Q: What surface of the target does the binder cover?

A: The target is a BTB domain-containing protein from Panagrolaimus, possibly just one domain of it. The binder, a nanobody, covers a patch of helices and loops where acidic side chains border hydrophobic ones. All structures and binding effects described here are computed, not measured in a laboratory.

Q: The target sequence is: MGSGMKEAVENRIYIDDFTFEAVKLVIEYLYERNIRNKINEENAYELLHFADKYDVRGLKHVLQDVLMQKITVPNVCMFANMSITSNAHELRECCICFLLKCVGKSVIADVQALDDEISCEVGRRSLL

The starting nanobody is: QVQLVESGGGSAQPGGSLRLSCAVSGSGFILYAAGWFRQAPGKQRELVARISGFDGSKNYADSVKGRFTISRDNGWNTVYLQSNSLKPEDSAVYYCNVKAYSSRGPEKYDYWGQGTQVTVSS

Co-folded model of the target and the binder:
Amino acid sequence: MGSGMKEAVENRIYIDDFTFEAVKLVIEYLYERNIRNKINEENAYELLHFADKYDVRGLKHVLQDVLMQKITVPNVCMFANMSITSNAHELRECCICFLLKCVGKSVIADVQALDDEISCEVGRRSLL
Amino acid sequence: QVQLVESGGGSAQPGGSLRLSCAVSGSGFILYAAGWFRQAPGKQRELVARISGFDGSKNYADSVKGRFTISRDNGWNTVYLQSNSLKPEDSAVYYCNVKAYSSRGPEKYDYWGQGTQVTVSS
Repeated sequence: MGSGMKEAVENRIYIDDFTFEAVKLVIEYLYERNIRNKINEENAYELLHFADKYDVRGLKHVLQDVLMQKITVPNVCMFANMSITSNAHELRECCICFLLKCVGKSVIADVQALDDEISCEVGRRSLL
Repeated sequence: QVQLVESGGGSAQPGGSLRLSCAVSGSGFILYAAGWFRQAPGKQRELVARISGFDGSKNYADSVKGRFTISRDNGWNTVYLQSNSLKPEDSAVYYCNVKAYSSRGPEKYDYWGQGTQVTVSS
């Protein structure tokens, strides 16, 4: 996504399915501003979806890096589920590895809501 | 679809305590935050307390800091508000709120309970 993407995002003519706050952060990223400390529970999933939809690979990497550093027992299932729908492969792997370390050692929040793909992969890897 | 059922409201004396509970049920969503709001007669609804699903961080209105504590159980089945050192100005209808993503994408939803009355005697 070169200069045409920056112009489209700034004009918001072609970005109907995203909030103003999300688009603003994407613009800040495209103009090489550090957005890491602005990523939170209100915007992360939407930004991941944006980065996947428009193939903004640098943004997708930054978002995954921030989220991977924040993985905890209370949030790992939420982050894992976000990773599936956003095709966030780095985050997905990190969540799976975290879940594997928790098996038999920690009570995992929201495990009943965990995406079946992730559950199956954790199960498969636990047998290796 | 999410359903919210508040309980624990009622009458209290000044300096007393109440524990509000919000039972959360439903499926097909990813909960990422919860909060308690309140509305006194003739006033706008105001945020009382909020808890993040990301890191468990909590935010409080200045008027309740040090007196109220928000919490949740694992799995977001119940969200609590422990309300201590109650004052007459805390009298209001208290509403539970949860914030969710769609399980299929980044679409956001707000869900609200019907409210529970808290009345602190003057």

How do they meet?

A: Numbering runs sequentially along each chain, with no antibody scheme. The binder's Phe54 sits among the target's Ala44, Leu67, Met78 and Phe79, while its Tyr32, Arg50, Ser52 and Lys108 engage the target's Glu41 and Glu42. Each variant is compared with the incumbent, the best design so far.

Q: In CDR1, Leu31 grazes the target's Met78. What does L31I do?

A: The variant ranks about the same and is dropped. Ile31 brushes the target's Asp110 instead, so neither isomer seems to contribute much packing.

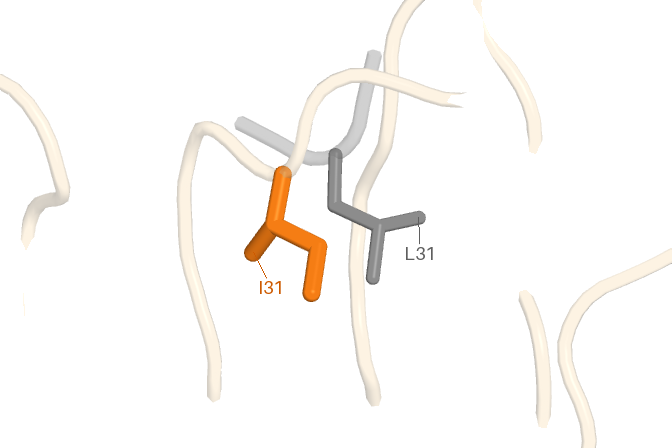
L31I, with no target residue near enough to draw; close-ups show the old side chain gray, the new one orange and target residues blue. Each close-up shows one of several predicted models, with close polar atoms joined by dashes; only those that persist from model to model count as bonds in the text.

Q: And I30L, where Ile30 rests against the target's Tyr45, Met78 and Asn81?

A: It is predicted to improve binding and becomes the incumbent. Leu30 keeps Met78 and Asn81, gives up Tyr45 and reaches the target's Cys77, Asp110 and Ala113. The binder's Tyr101 and Ser103 also gain contacts with Met78 and Asn81, respectively. Leucine branches farther from the backbone, which probably suits this hollow.

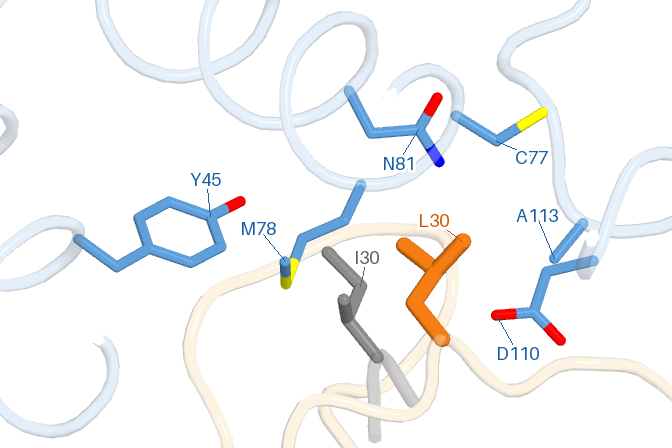
I30L beside the target's Tyr45, Cys77, Met78, Asn81, Asp110 and Ala113.

Q: Arg50 in CDR2 forms salt bridges with the target's Glu41 and Glu42. How does R50H fare?

A: Predicted binding is essentially unchanged, and Arg50 stays. His50 only skims Glu41, suggesting these bridges add little, perhaps because water competes for the charges.

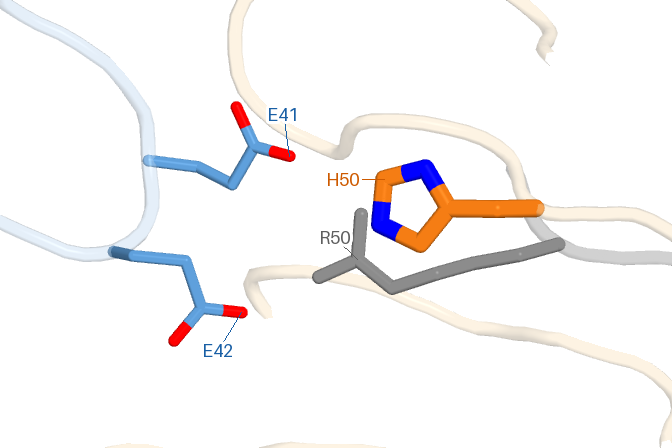
R50H near the target's Glu41 and Glu42.

Q: What about G53S with P106M? Gly53 lightly touches the target's Asn75 and Met78, and Pro106 in CDR3 lies against its Tyr45.

A: The pair ranks better, and both mutations carry forward. Ser53 makes a backbone hydrogen bond to Asn75, while Met106 spreads across the target's Tyr45, Glu46 and His49. A less flexible CDR2 or methionine's longer reach could be responsible; neither is tested alone.

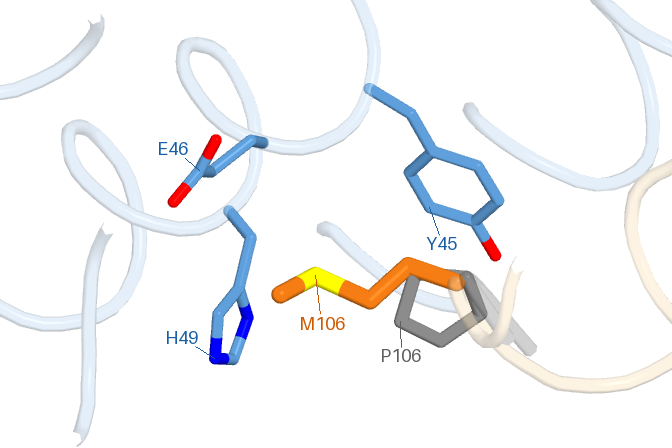
P106M with the target's Tyr45, Glu46 and His49.

Q: R50E comes with K108L. Arg50 pairs with both glutamates, and Lys108 binds Glu42 through a salt bridge and a hydrogen bond to its backbone. What happens?

A: This variant ranks far worse and is discarded. It has no reliably predicted pose, so new contacts cannot be described. Removing positive charges and adding a negative one beside an acidic patch plausibly causes repulsion, though the blame cannot be divided.

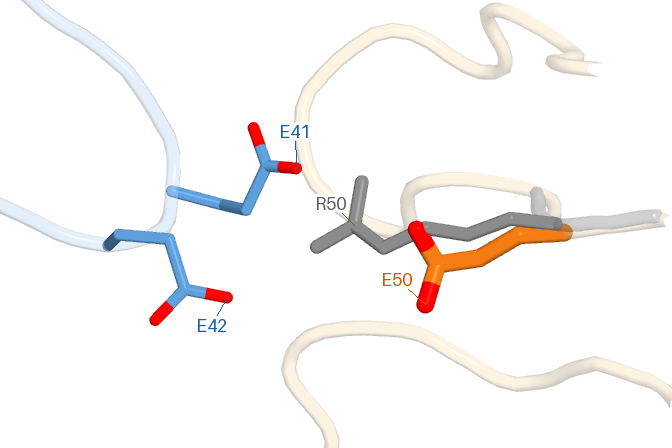
R50E, laid onto the earlier design's pose, by the target's Glu41 and Glu42.

Q: Leu31 now makes a backbone hydrogen bond to the target's Asp110. What does L31I do in this setting?

A: The ranking holds level, so the incumbent stands. Ile31 keeps the bond, as expected for a contact that needs no particular side chain.

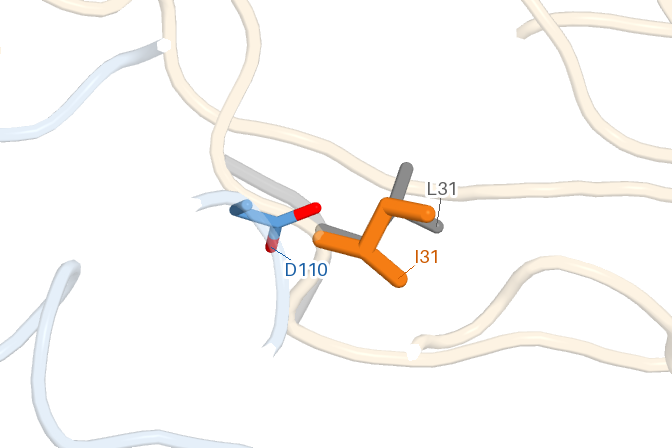
L31I next to the target's Asp110.

Q: Ser102 in CDR3 has no lasting contact with the target. And S102D?

A: It makes no appreciable difference to predicted binding and is not kept. Asp102 also stays clear of the target, which probably explains why the charge is tolerated.

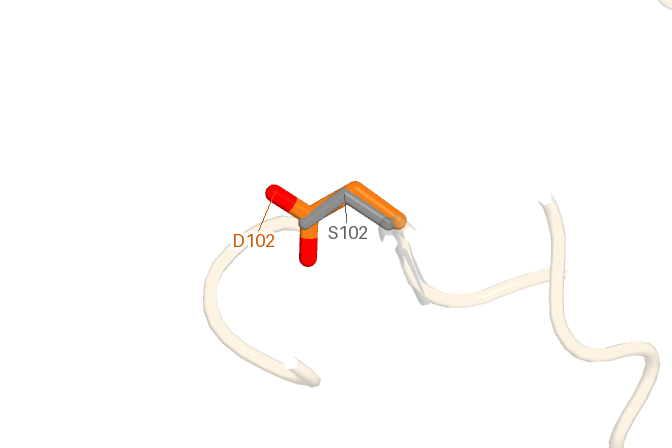
S102D, with no target residue close enough to show.

Q: What of G105A, given Gly105's backbone hydrogen bond to the target's Tyr45?

A: The variant ranks alongside the incumbent, and glycine remains. Ala105 loses the bond and just brushes Tyr45. Other contacts come and go in CDR2 and CDR3, and may offset one another.

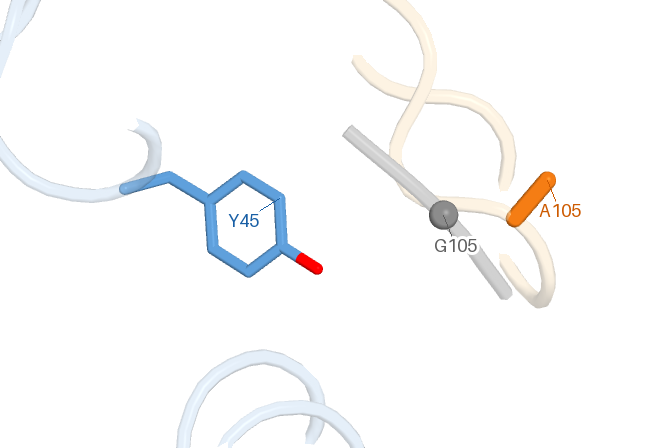
G105A beside the target's Tyr45.

Q: Gly26 grazes the target's Gln112, and Arg50 still bridges the glutamates. How does G26S with R50Y compare?

A: About equally, so neither is adopted. Ser26 lightly touches the target's Asp110 and Gln112, and Tyr50 scarcely reaches Glu41. As with histidine, the salt bridges at position 50 look dispensable.

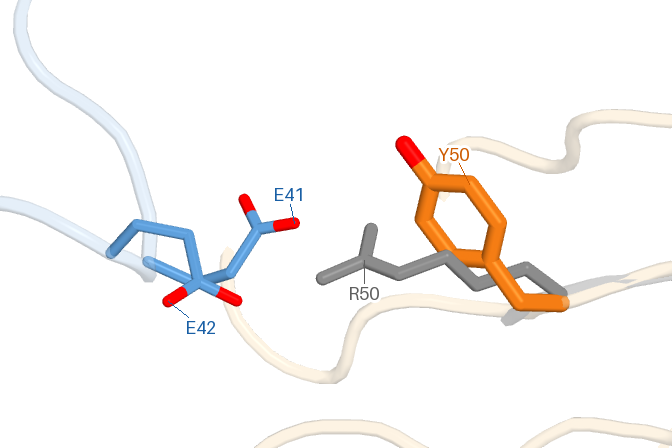
R50Y near the target's Glu41 and Glu42.

Q: Ser52 hydrogen-bonds to the target's Glu41, and Arg104 skims its Thr85 and Asp116. What follows from S52P with R104E?

A: Together they are predicted to impair binding and are set aside. Pro52 leans on Glu41 but cannot donate a hydrogen bond, and the binder's Phe54 loses its hold on the target's Ile39 and Asn75. Glu104 barely meets Thr85. Proline may distort CDR2, although the charge reversal could also contribute.

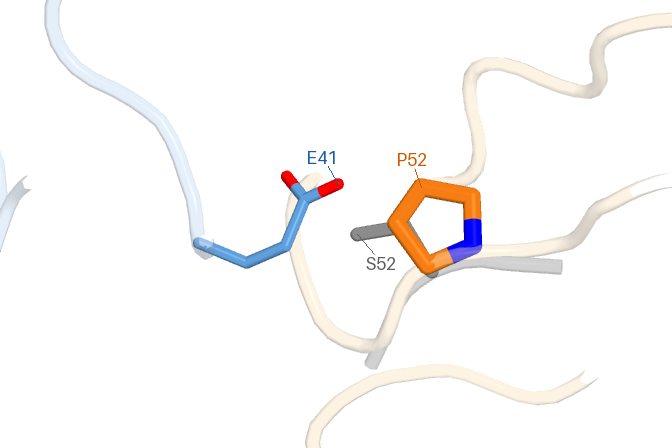
S52P against the target's Glu41.

Q: And S53V with K99R? Ser53's backbone bonds to the target's Asn75, while Lys99 hardly touches its Glu42.

A: The combination ranks worse, leaving the incumbent in place. Val53 contacts the target's Pro74, Asn75 and Met78, and Arg99 gains a salt bridge to Glu42. However, the backbone bonds from binder positions 53 and 31 disappear. The branched valine may crowd the loop, but its effect is not isolated.

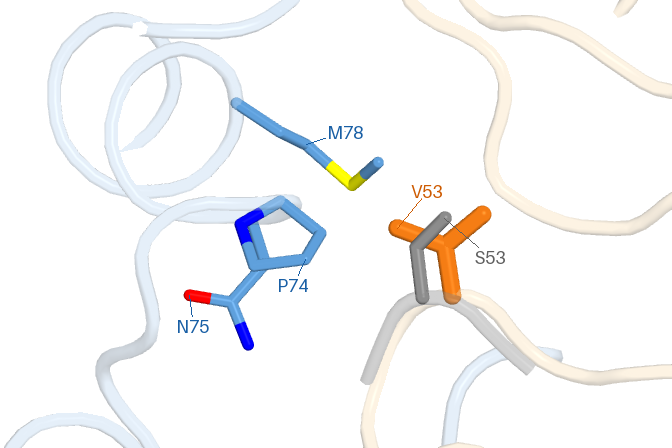
S53V with the target's Pro74, Asn75 and Met78.

Q: Consider L31I with F54A. Leu31's backbone bonds to Asp110, and Phe54 fills a pocket lined by the target's Ile39, Asn40, Glu41, Ala44, Leu67, Lys70 and Phe79.

A: Predicted binding is greatly impaired, and the variant is rejected. Ala54 retains only Glu41 and a backbone bond to the target's Asn75. Ile31 loses its bond, and the binder's Lys108 its salt bridge. Since L31I alone is neutral, the emptied pocket is the likely cause.

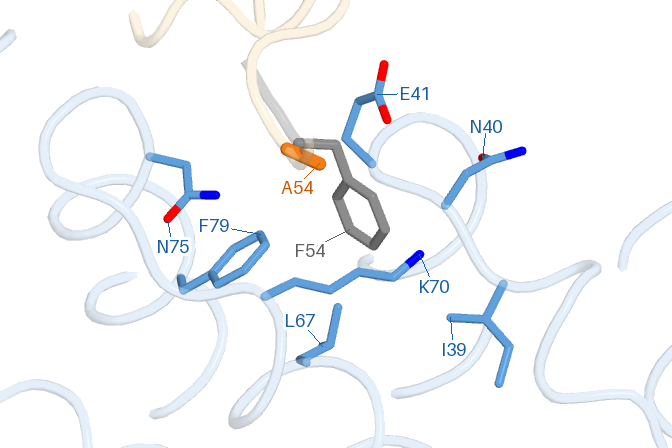
F54A among the target's Ile39, Asn40, Glu41, Leu67, Lys70, Asn75 and Phe79.

Q: Ala34 in CDR1 makes no steady contact with the target. What does A34M do?

A: It ranks better and joins the incumbent. Met34 makes no steady contact either, but the binder's framework residues Arg72, Gly75 and Trp76 now engage the target's Pro74, Ala109 and Val107, respectively. Methionine may fill space inside the nanobody and reposition its loops; direct contacts do not explain the gain.

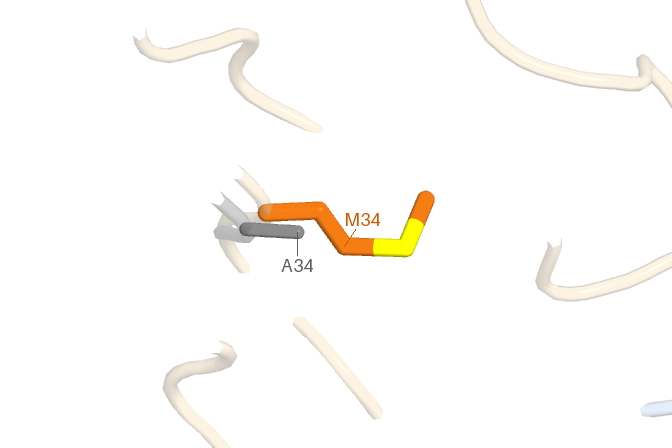
A34M, with no target residue within drawing range.

Q: With Ser52 bonded to the target's Glu41 and Phe54 in its pocket, how does S52D with F54Y do?

A: It ranks far worse and is not retained. Asp52 puts a negative charge close to Glu41. Tyr54 stays in the pocket and hydrogen-bonds to the backbone of the target's Ile39, but loses Ala44. Charge repulsion, an awkwardly buried hydroxyl or both could account for the drop.

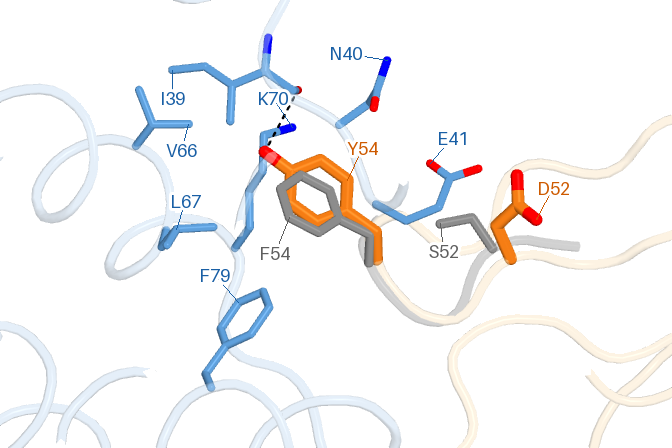
F54Y and S52D amid the target's Ile39, Asn40, Glu41, Leu67, Lys70 and Phe79.

Q: Leu30 nestles against the target's Cys77, Met78, Asn81, Asp110 and Ala113. What about L30W?

A: It is predicted to impair binding severely, so leucine stays. Trp30 keeps only Met78 and Asn81, and framework contacts with the target's Val73, Pro74 and Ala109 vanish. The indole is probably too bulky for the hollow.

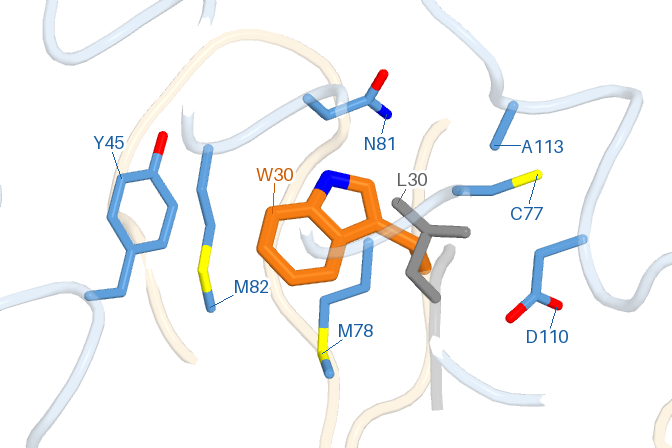
L30W with the target's Tyr45, Cys77, Met78, Asn81, Asp110 and Ala113.

Q: Which design is best overall?

A: The one carrying I30L, A34M, G53S and P106M. It ranks far better than the start, with a confidently predicted interface.

Its sequence is: QVQLVESGGGSAQPGGSLRLSCAVSGSGFLLYAMGWFRQAPGKQRELVARISSFDGSKNYADSVKGRFTISRDNGWNTVYLQSNSLKPEDSAVYYCNVKAYSSRGMEKYDYWGQGTQVTVSS

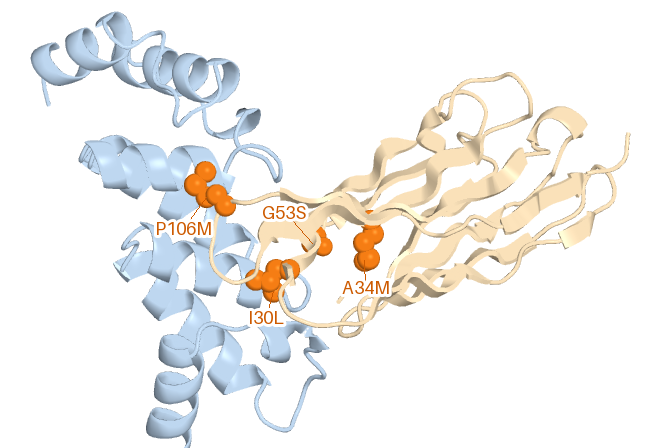
The final complex, with the target pale blue, the binder pale orange and side chains that differ from the start as orange spheres.

Q: What does this target want from a binder?

A: The predictions favor well-fitted hydrophobic side chains: phenylalanine at binder position 54, in the pocket by the target's Leu67 and Phe79, and leucine at 30, by its Met78 and Ala113. Methionine at 34 seems to help indirectly. Serine at 53 and methionine at 106 are favored as a pair.

Around the target's Glu41 and Glu42, the best design keeps hydrogen-bond donors at 32, 52 and 101 and lysine at 108, although none is tested alone. Binder positions 26, 31, 50, 102 and 105 tolerate some change. The predictions argue against emptying the pocket at 54, overfilling the hollow at 30 and, less certainly, putting proline at 52, valine at 53 or acidic residues beside the target's glutamates.